The target is the Gcv operon activator of Enterobacterales, or possibly one domain of it: MAENESLFEEELVPVCSRMLWRDDKKVMRAEELLEEFTLLHQTTRLDSWFDWFGLSGVSNPKVRMGPRFDLLSMLISAVRSNLGVALLPRFAIQKDLENGDMVIPCDYP

The starting binder is a nanobody of 125 residues: DVQLVESGGGSVQAGGSLRLSCAASGKTFSIKVMGWFRQAPGKEREGVAAGLTDTGFTYYADSVKGRFTVSLDNAENTVYLQMNSLKPEDTALYYCAASSDYYIGSSGGKEYAYWGQGTQVTVSS

Structure prediction before any mutation:
Amino acid sequence: MAENESLFEEELVPVCSRMLWRDDKKVMRAEELLEEFTLLHQTTRLDSWFDWFGLSGVSNPKVRMGPRFDLLSMLISAVRSNLGVALLPRFAIQKDLENGDMVIPCDYP
Amino acid sequence: DVQLVESGGGSVQAGGSLRLSCAASGKTFSIKVMGWFRQAPGKEREGVAAGLTDTGFTYYADSVKGRFTVSLDNAENTVYLQMNSLKPEDTALYYCAASSDYYIGSSGGKEYAYWGQGTQVTVSS
Repeated sequence: MAENESLFEEELVPVCSRMLWRDDKKVMRAEELLEEFTLLHQTTRLDSWFDWFGLSGVSNPKVRMGPRFDLLSMLISAVRSNLGVALLPRFAIQKDLENGDMVIPCDYP
Repeated sequence: DVQLVESGGGSVQAGGSLRLSCAASGKTFSIKVMGWFRQAPGKEREGVAAGLTDTGFTYYADSVKGRFTVSLDNAENTVYLQMNSLKPEDTALYYCAASSDYYIGSSGGKEYAYWGQGTQVTVSS
């Protein structure tokens, strides 16, 4: 049903800065992510967090709350500034992940 | 409600500096975003810079990045725009704007509910 549409968005990952998420032996559950972090949104992708949490079985009106930004570059800048967690295309922040400047606090199972 | 009053505009030669101020009064605790906009003669209003009041995160238009700095003084409910290395193309009517909506946009400020009257900045070559 959505296979062709998922090719572009297939690797959206939740990321925050290393400074916001210190090394932790435990990867967070989706519910904890929602409780512990400010969710950052891109205005052209306002459903992305809703869809991401839905795949984890989470239904909560708070998934739509948080600052919204028009541009992907604004969203990336906000993550780098320790503002919160965002769903970002892996390719756009691959070096930040490799260098450890950004981390994935919660893997979707 | 919220009132915004700008000050600090004026005339300056290219390369000079000016500092704009925007004092907010009223129910200022509800303000989530403050921004600066400008409109040159014959052009549409454009965003210059904006910031989140709770975190201090700031965003700048490419045309002013590195030359302009936004800062907030929460004790005085005042936002500042420090403008350095001014160019003639910076000549415009500058507006302060605020919103209780948690949004930073790149357009002309449709999302902002509160506006100041504007302060003129004129940069001569």

The site joins a target loop, G66 to L71, to a helix bearing M74, S77, A78 and S81, with T43 and L83 nearby. The binder's CDR3 follows the loop, forming backbone hydrogen bonds and meeting the target's charged R68 and D70. Its CDR2 covers a largely nonpolar patch that includes target P67, F69, M74 and L83. Numbering is sequential along each chain, with no antibody scheme.

Structures and binding outcomes alike are computed predictions, with no measurement behind them. Each step edits the best binder so far, called the reference, and is compared with it.

The first step, T55L+D101W, weakens predicted binding relative to the starting design. Binder L55 rests on target L83 as the threonine does, but W101 gives up the aspartate's salt bridge to target R68 and only grazes that residue. The lost charge pair is the likelier cause, although the edits are not separated here.

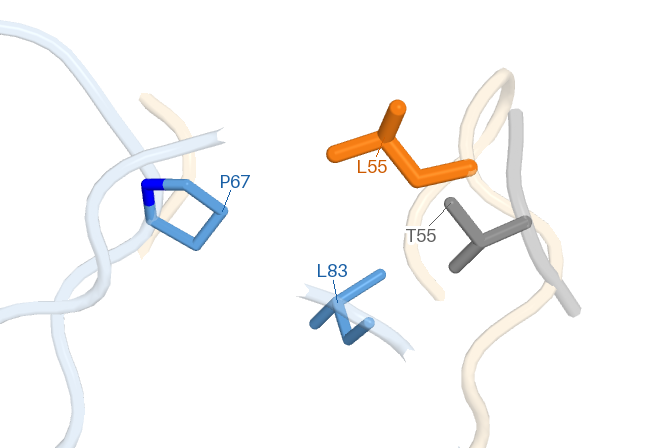
T55L near target P67 and L83, with the old side chain in gray, the new one in orange and target residues in blue. Here and below, any dashes link polar atoms that lie close in one sampled model; the text follows the consensus of the predictions, so the two can differ.

L52W+S107T greatly destabilizes the modelled complex. In the reference, binder L52 lies against target P67 and L83, while S107 scarcely reaches target D70. The variant cannot be placed reliably. Tryptophan may be too bulky at position 52, but either edit could be responsible.

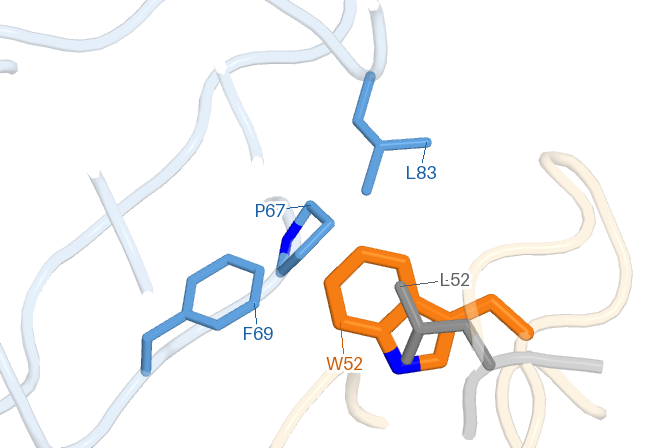
L52W beside target P67, F69 and L83.

Following I104R, predicted affinity falls sharply. Binder I104 hydrogen bonds through its backbone to target R68 and D70 and lays its side chain on F69 and M74. With arginine, no dependable binding arrangement emerges, plausibly because a long, charged side chain is costly to bury against these nonpolar groups.

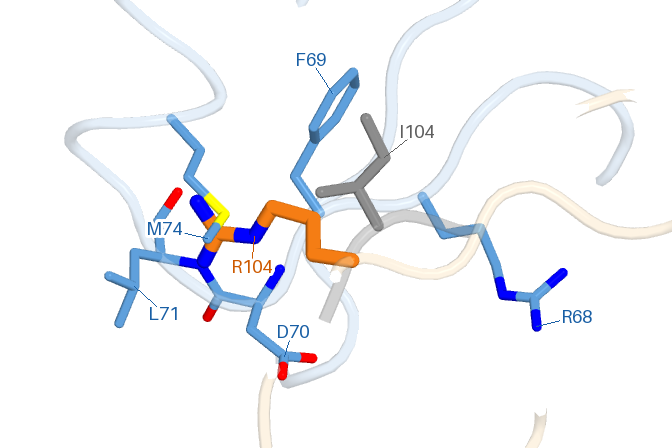
I104R laid onto the reference pose, beside target R68, F69, D70 and M74.

As a variant of the reference, Y103S is predicted to bind about equally well, and it is not carried forward. Serine keeps contact with target R68 but loses the tyrosine's packing on T43 and D70 and its hydrogen bond to D70. Binder L52 also leaves target L83, and binder E111 comes near the like charge of target D70. These changes look unfavorable and do not explain the tolerance.

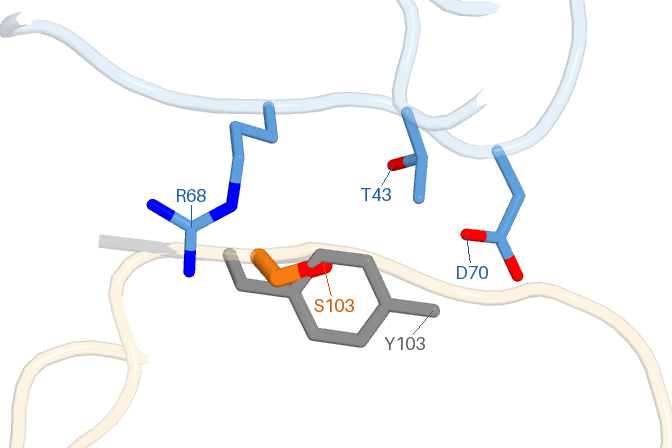
Y103S with target T43, R68 and D70.

With I104S, computed binding is much weakened, and the binder finds no well-defined position. Serine is too small and polar to replace isoleucine against target F69 and M74. Since both a large and a small polar residue fare badly, nonpolar packing here probably helps hold the backbone hydrogen bonds in register.

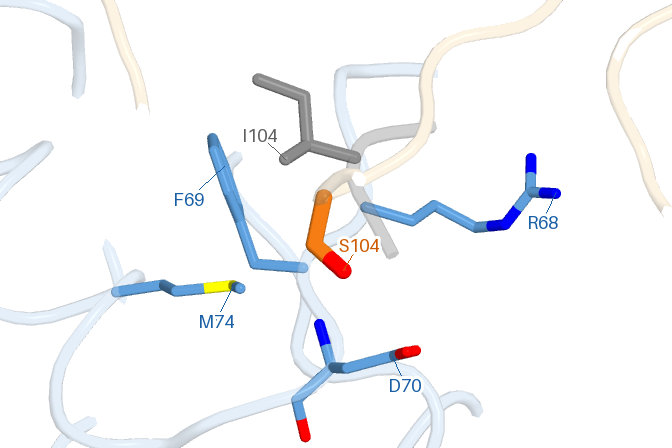
I104S superposed on the reference pose, with target R68, F69, D70 and M74.

F57L+S106L destabilizes the predicted complex. Binder F57 spans target F69, S77, A78, S81 and L83, whereas leucine reaches only A78 and S81. Binder L106 trades the serine's hydrogen bonds to target D70 for contact with M74. Elsewhere, binder Y59 gains target F69, but binder L52, Y102 and I104 lose target P67, G66 and M74, respectively. Either edit could account for this loosening.

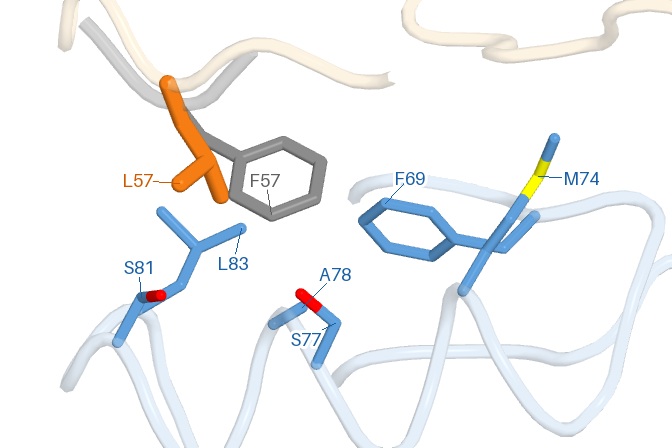
F57L among target F69, S77, A78, S81 and L83.

Expected affinity decreases following Y102F. Binder Y102 sits on target G66 and P67 and pairs its backbone with that of R68. The edit removes only a hydroxyl, yet the variant's placement is uncertain. The reference shows no hydrogen bond from that hydroxyl to the target, so the contacts leave the loss unexplained.

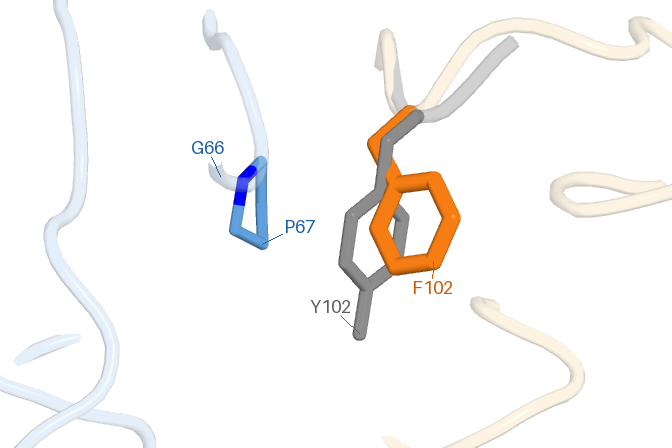
Y102F next to target G66 and P67.

The variant F57K+G105F is a far weaker binder in the prediction, with no trustworthy pose. Lysine puts a charge where the binder's ring covers target F69, A78 and L83. Phenylalanine adds bulk and restricts the backbone at a glycine that only brushes target D70 and M74. Both are plausible liabilities.

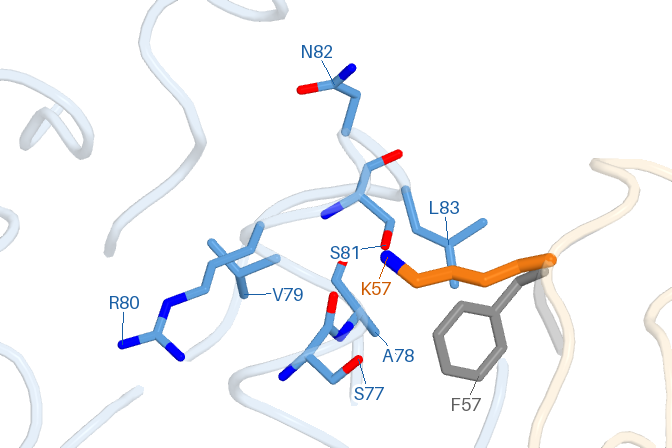
F57K laid onto the reference pose, along the target stretch from S77 to L83.

With Y102L, predicted binding improves, and this variant becomes the reference. Leucine keeps the contact with target P67 and the backbone hydrogen bond to R68 while letting go of G66, and binder Y59 gains contact with target S77. A branched aliphatic group may fit well against the proline ring, though the gain could also come from the adjustment elsewhere.

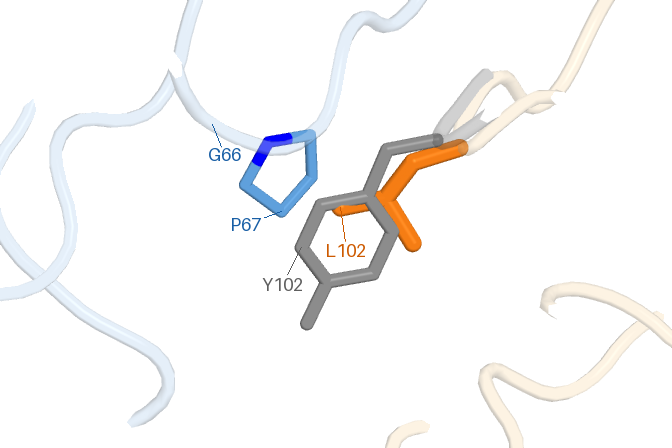
Y102L beside target G66 and P67.

L102P destabilizes the modelled complex relative to this new reference. Proline retains both the packing on target P67 and the backbone bond to R68. The losses lie elsewhere, as binder L52, Y59 and S106 no longer rest against target L83, S77 and D70, respectively. Proline's constrained backbone may shift how the whole binder sits.

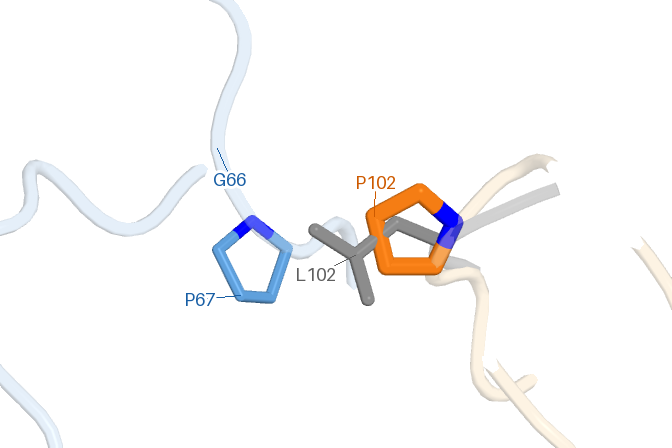
L102P with target G66 and P67.

Following Y59S, computed affinity decreases. Binder Y59 leans on M74 and S77 of the target helix, whereas serine hardly reaches M74, and binder L52 also loses target L83. The short side chain appears unable to bridge the gap to the helix.

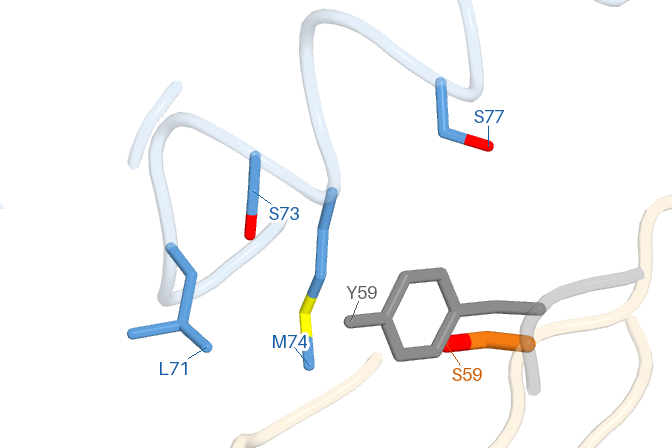
Y59S facing target L71, S73, M74 and S77.

Y59F is predicted to be a much weaker binder than the reference. The ring stays on target M74 but exchanges S77 for F69 and A78, while binder S106 loses a hydrogen bond and its packing with target D70. Keeping the ring is evidently not enough. Both replacements remove the tyrosine hydroxyl, which may help orient this residue along the helix.

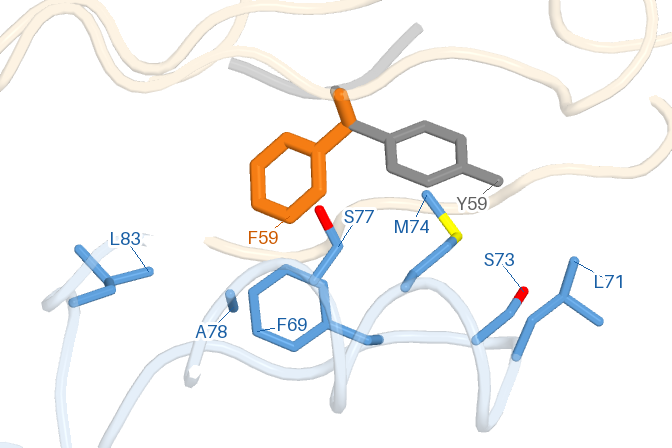
Y59F among target F69, S73, M74, S77 and A78.

With D101W, now made alone, predicted binding is greatly weakened. The salt bridge to target R68 cannot form, and the binder has no reliable placement. This supports the reading of the first step: a carboxylate seems to suit the arginine far better than a bulky, neutral ring does.

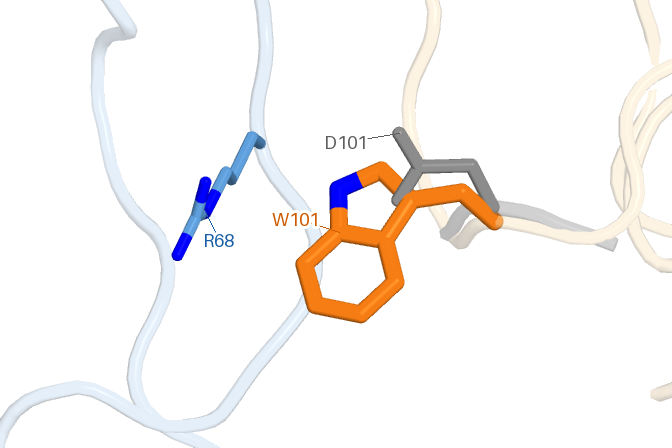
D101W opposite target R68.

L52F+L102W stabilizes the computed complex, and both edits pass into the reference. Binder F52 keeps target P67 and L83 and also reaches F69, extending the nonpolar contact. Binder W102 keeps the backbone bond to target R68 but shows no steady packing on P67 in this model. The added contact suggests a role for F52, although neither edit is tested alone.

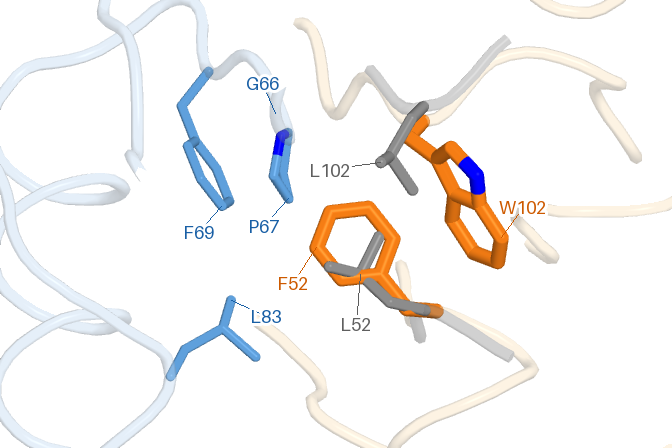
L52F+L102W with target G66, P67, F69 and L83.

Predicted affinity increases following S99L, which is also carried forward. Neither serine nor leucine at this CDR3 position touches the target steadily, so direct contacts do not explain the gain. Leucine might support the loop's shape from within the binder, but that is conjecture.

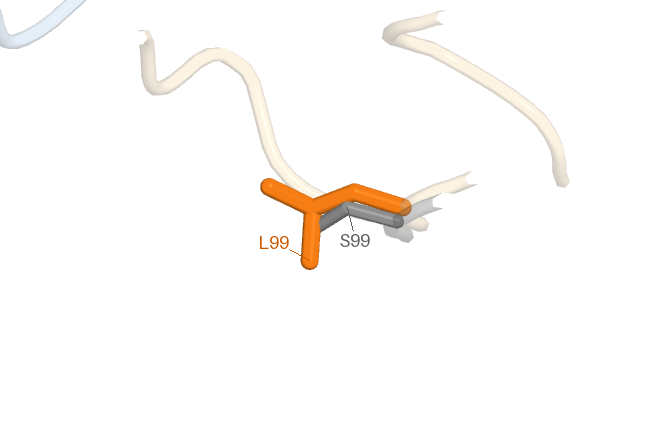
S99L, with no target residue close enough to be drawn.

As a variant of this reference, F57S is a far weaker binder by prediction and is not kept. Serine removes the ring that spans target F69, S77, A78, S81 and L83, and no convincing bound arrangement remains. Because this edit stands alone, it suggests that losing the ring also contributes to the earlier results with F57L and F57K.

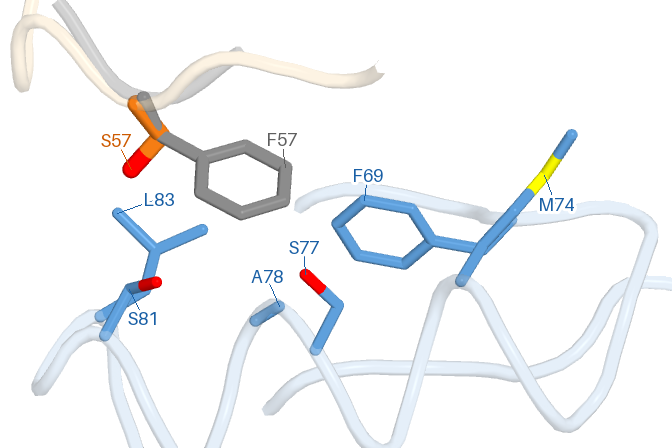
F57S placed on the reference pose, among target F69, S77, A78, S81 and L83.

The best design overall is L52F+S99L+Y102W, predicted to bind far better than the start through a confidently modelled interface: DVQLVESGGGSVQAGGSLRLSCAASGKTFSIKVMGWFRQAPGKEREGVAAGFTDTGFTYYADSVKGRFTVSLDNAENTVYLQMNSLKPEDTALYYCAALSDWYIGSSGGKEYAYWGQGTQVTVSS

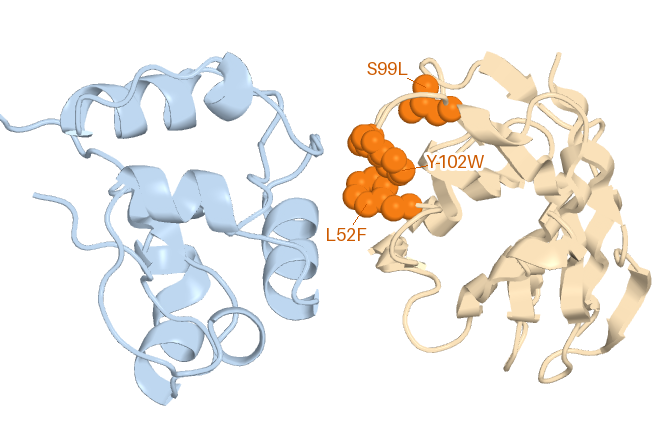
The final complex, with the target in pale blue, the binder in pale orange and the side chains that differ from the start as orange spheres.

The predictions favor a binder that covers this target's nonpolar patch with aromatic CDR2 side chains. Binder F57 spans the helix face and its neighbors, F52 lies on target P67, F69 and L83, and binder Y59 rests on target M74 and S77. In the final model that tyrosine also hydrogen bonds to target S73, which fits the apparent value of its hydroxyl.

Along the target loop, they favor backbone pairing through binder positions 102 and 104, with nonpolar I104 against target F69 and M74, acidic D101 opposite target R68, and a small hydrogen-bonding residue such as S106 at target D70. Binder position 102 does well with leucine or, alongside F52, with tryptophan, which touches target P67 in the final model. Leucine is preferred to serine at binder position 99, and position 103 tolerates serine.

The predictions argue against polar side chains at binder position 104, removing the ring at 57 or the tyrosine at 59, exchanging the acid at 101 for tryptophan, and placing phenylalanine or proline at 102. Tryptophan at 52 and bulky residues at 105 and 106 are also suspect, though each appears only together with another edit.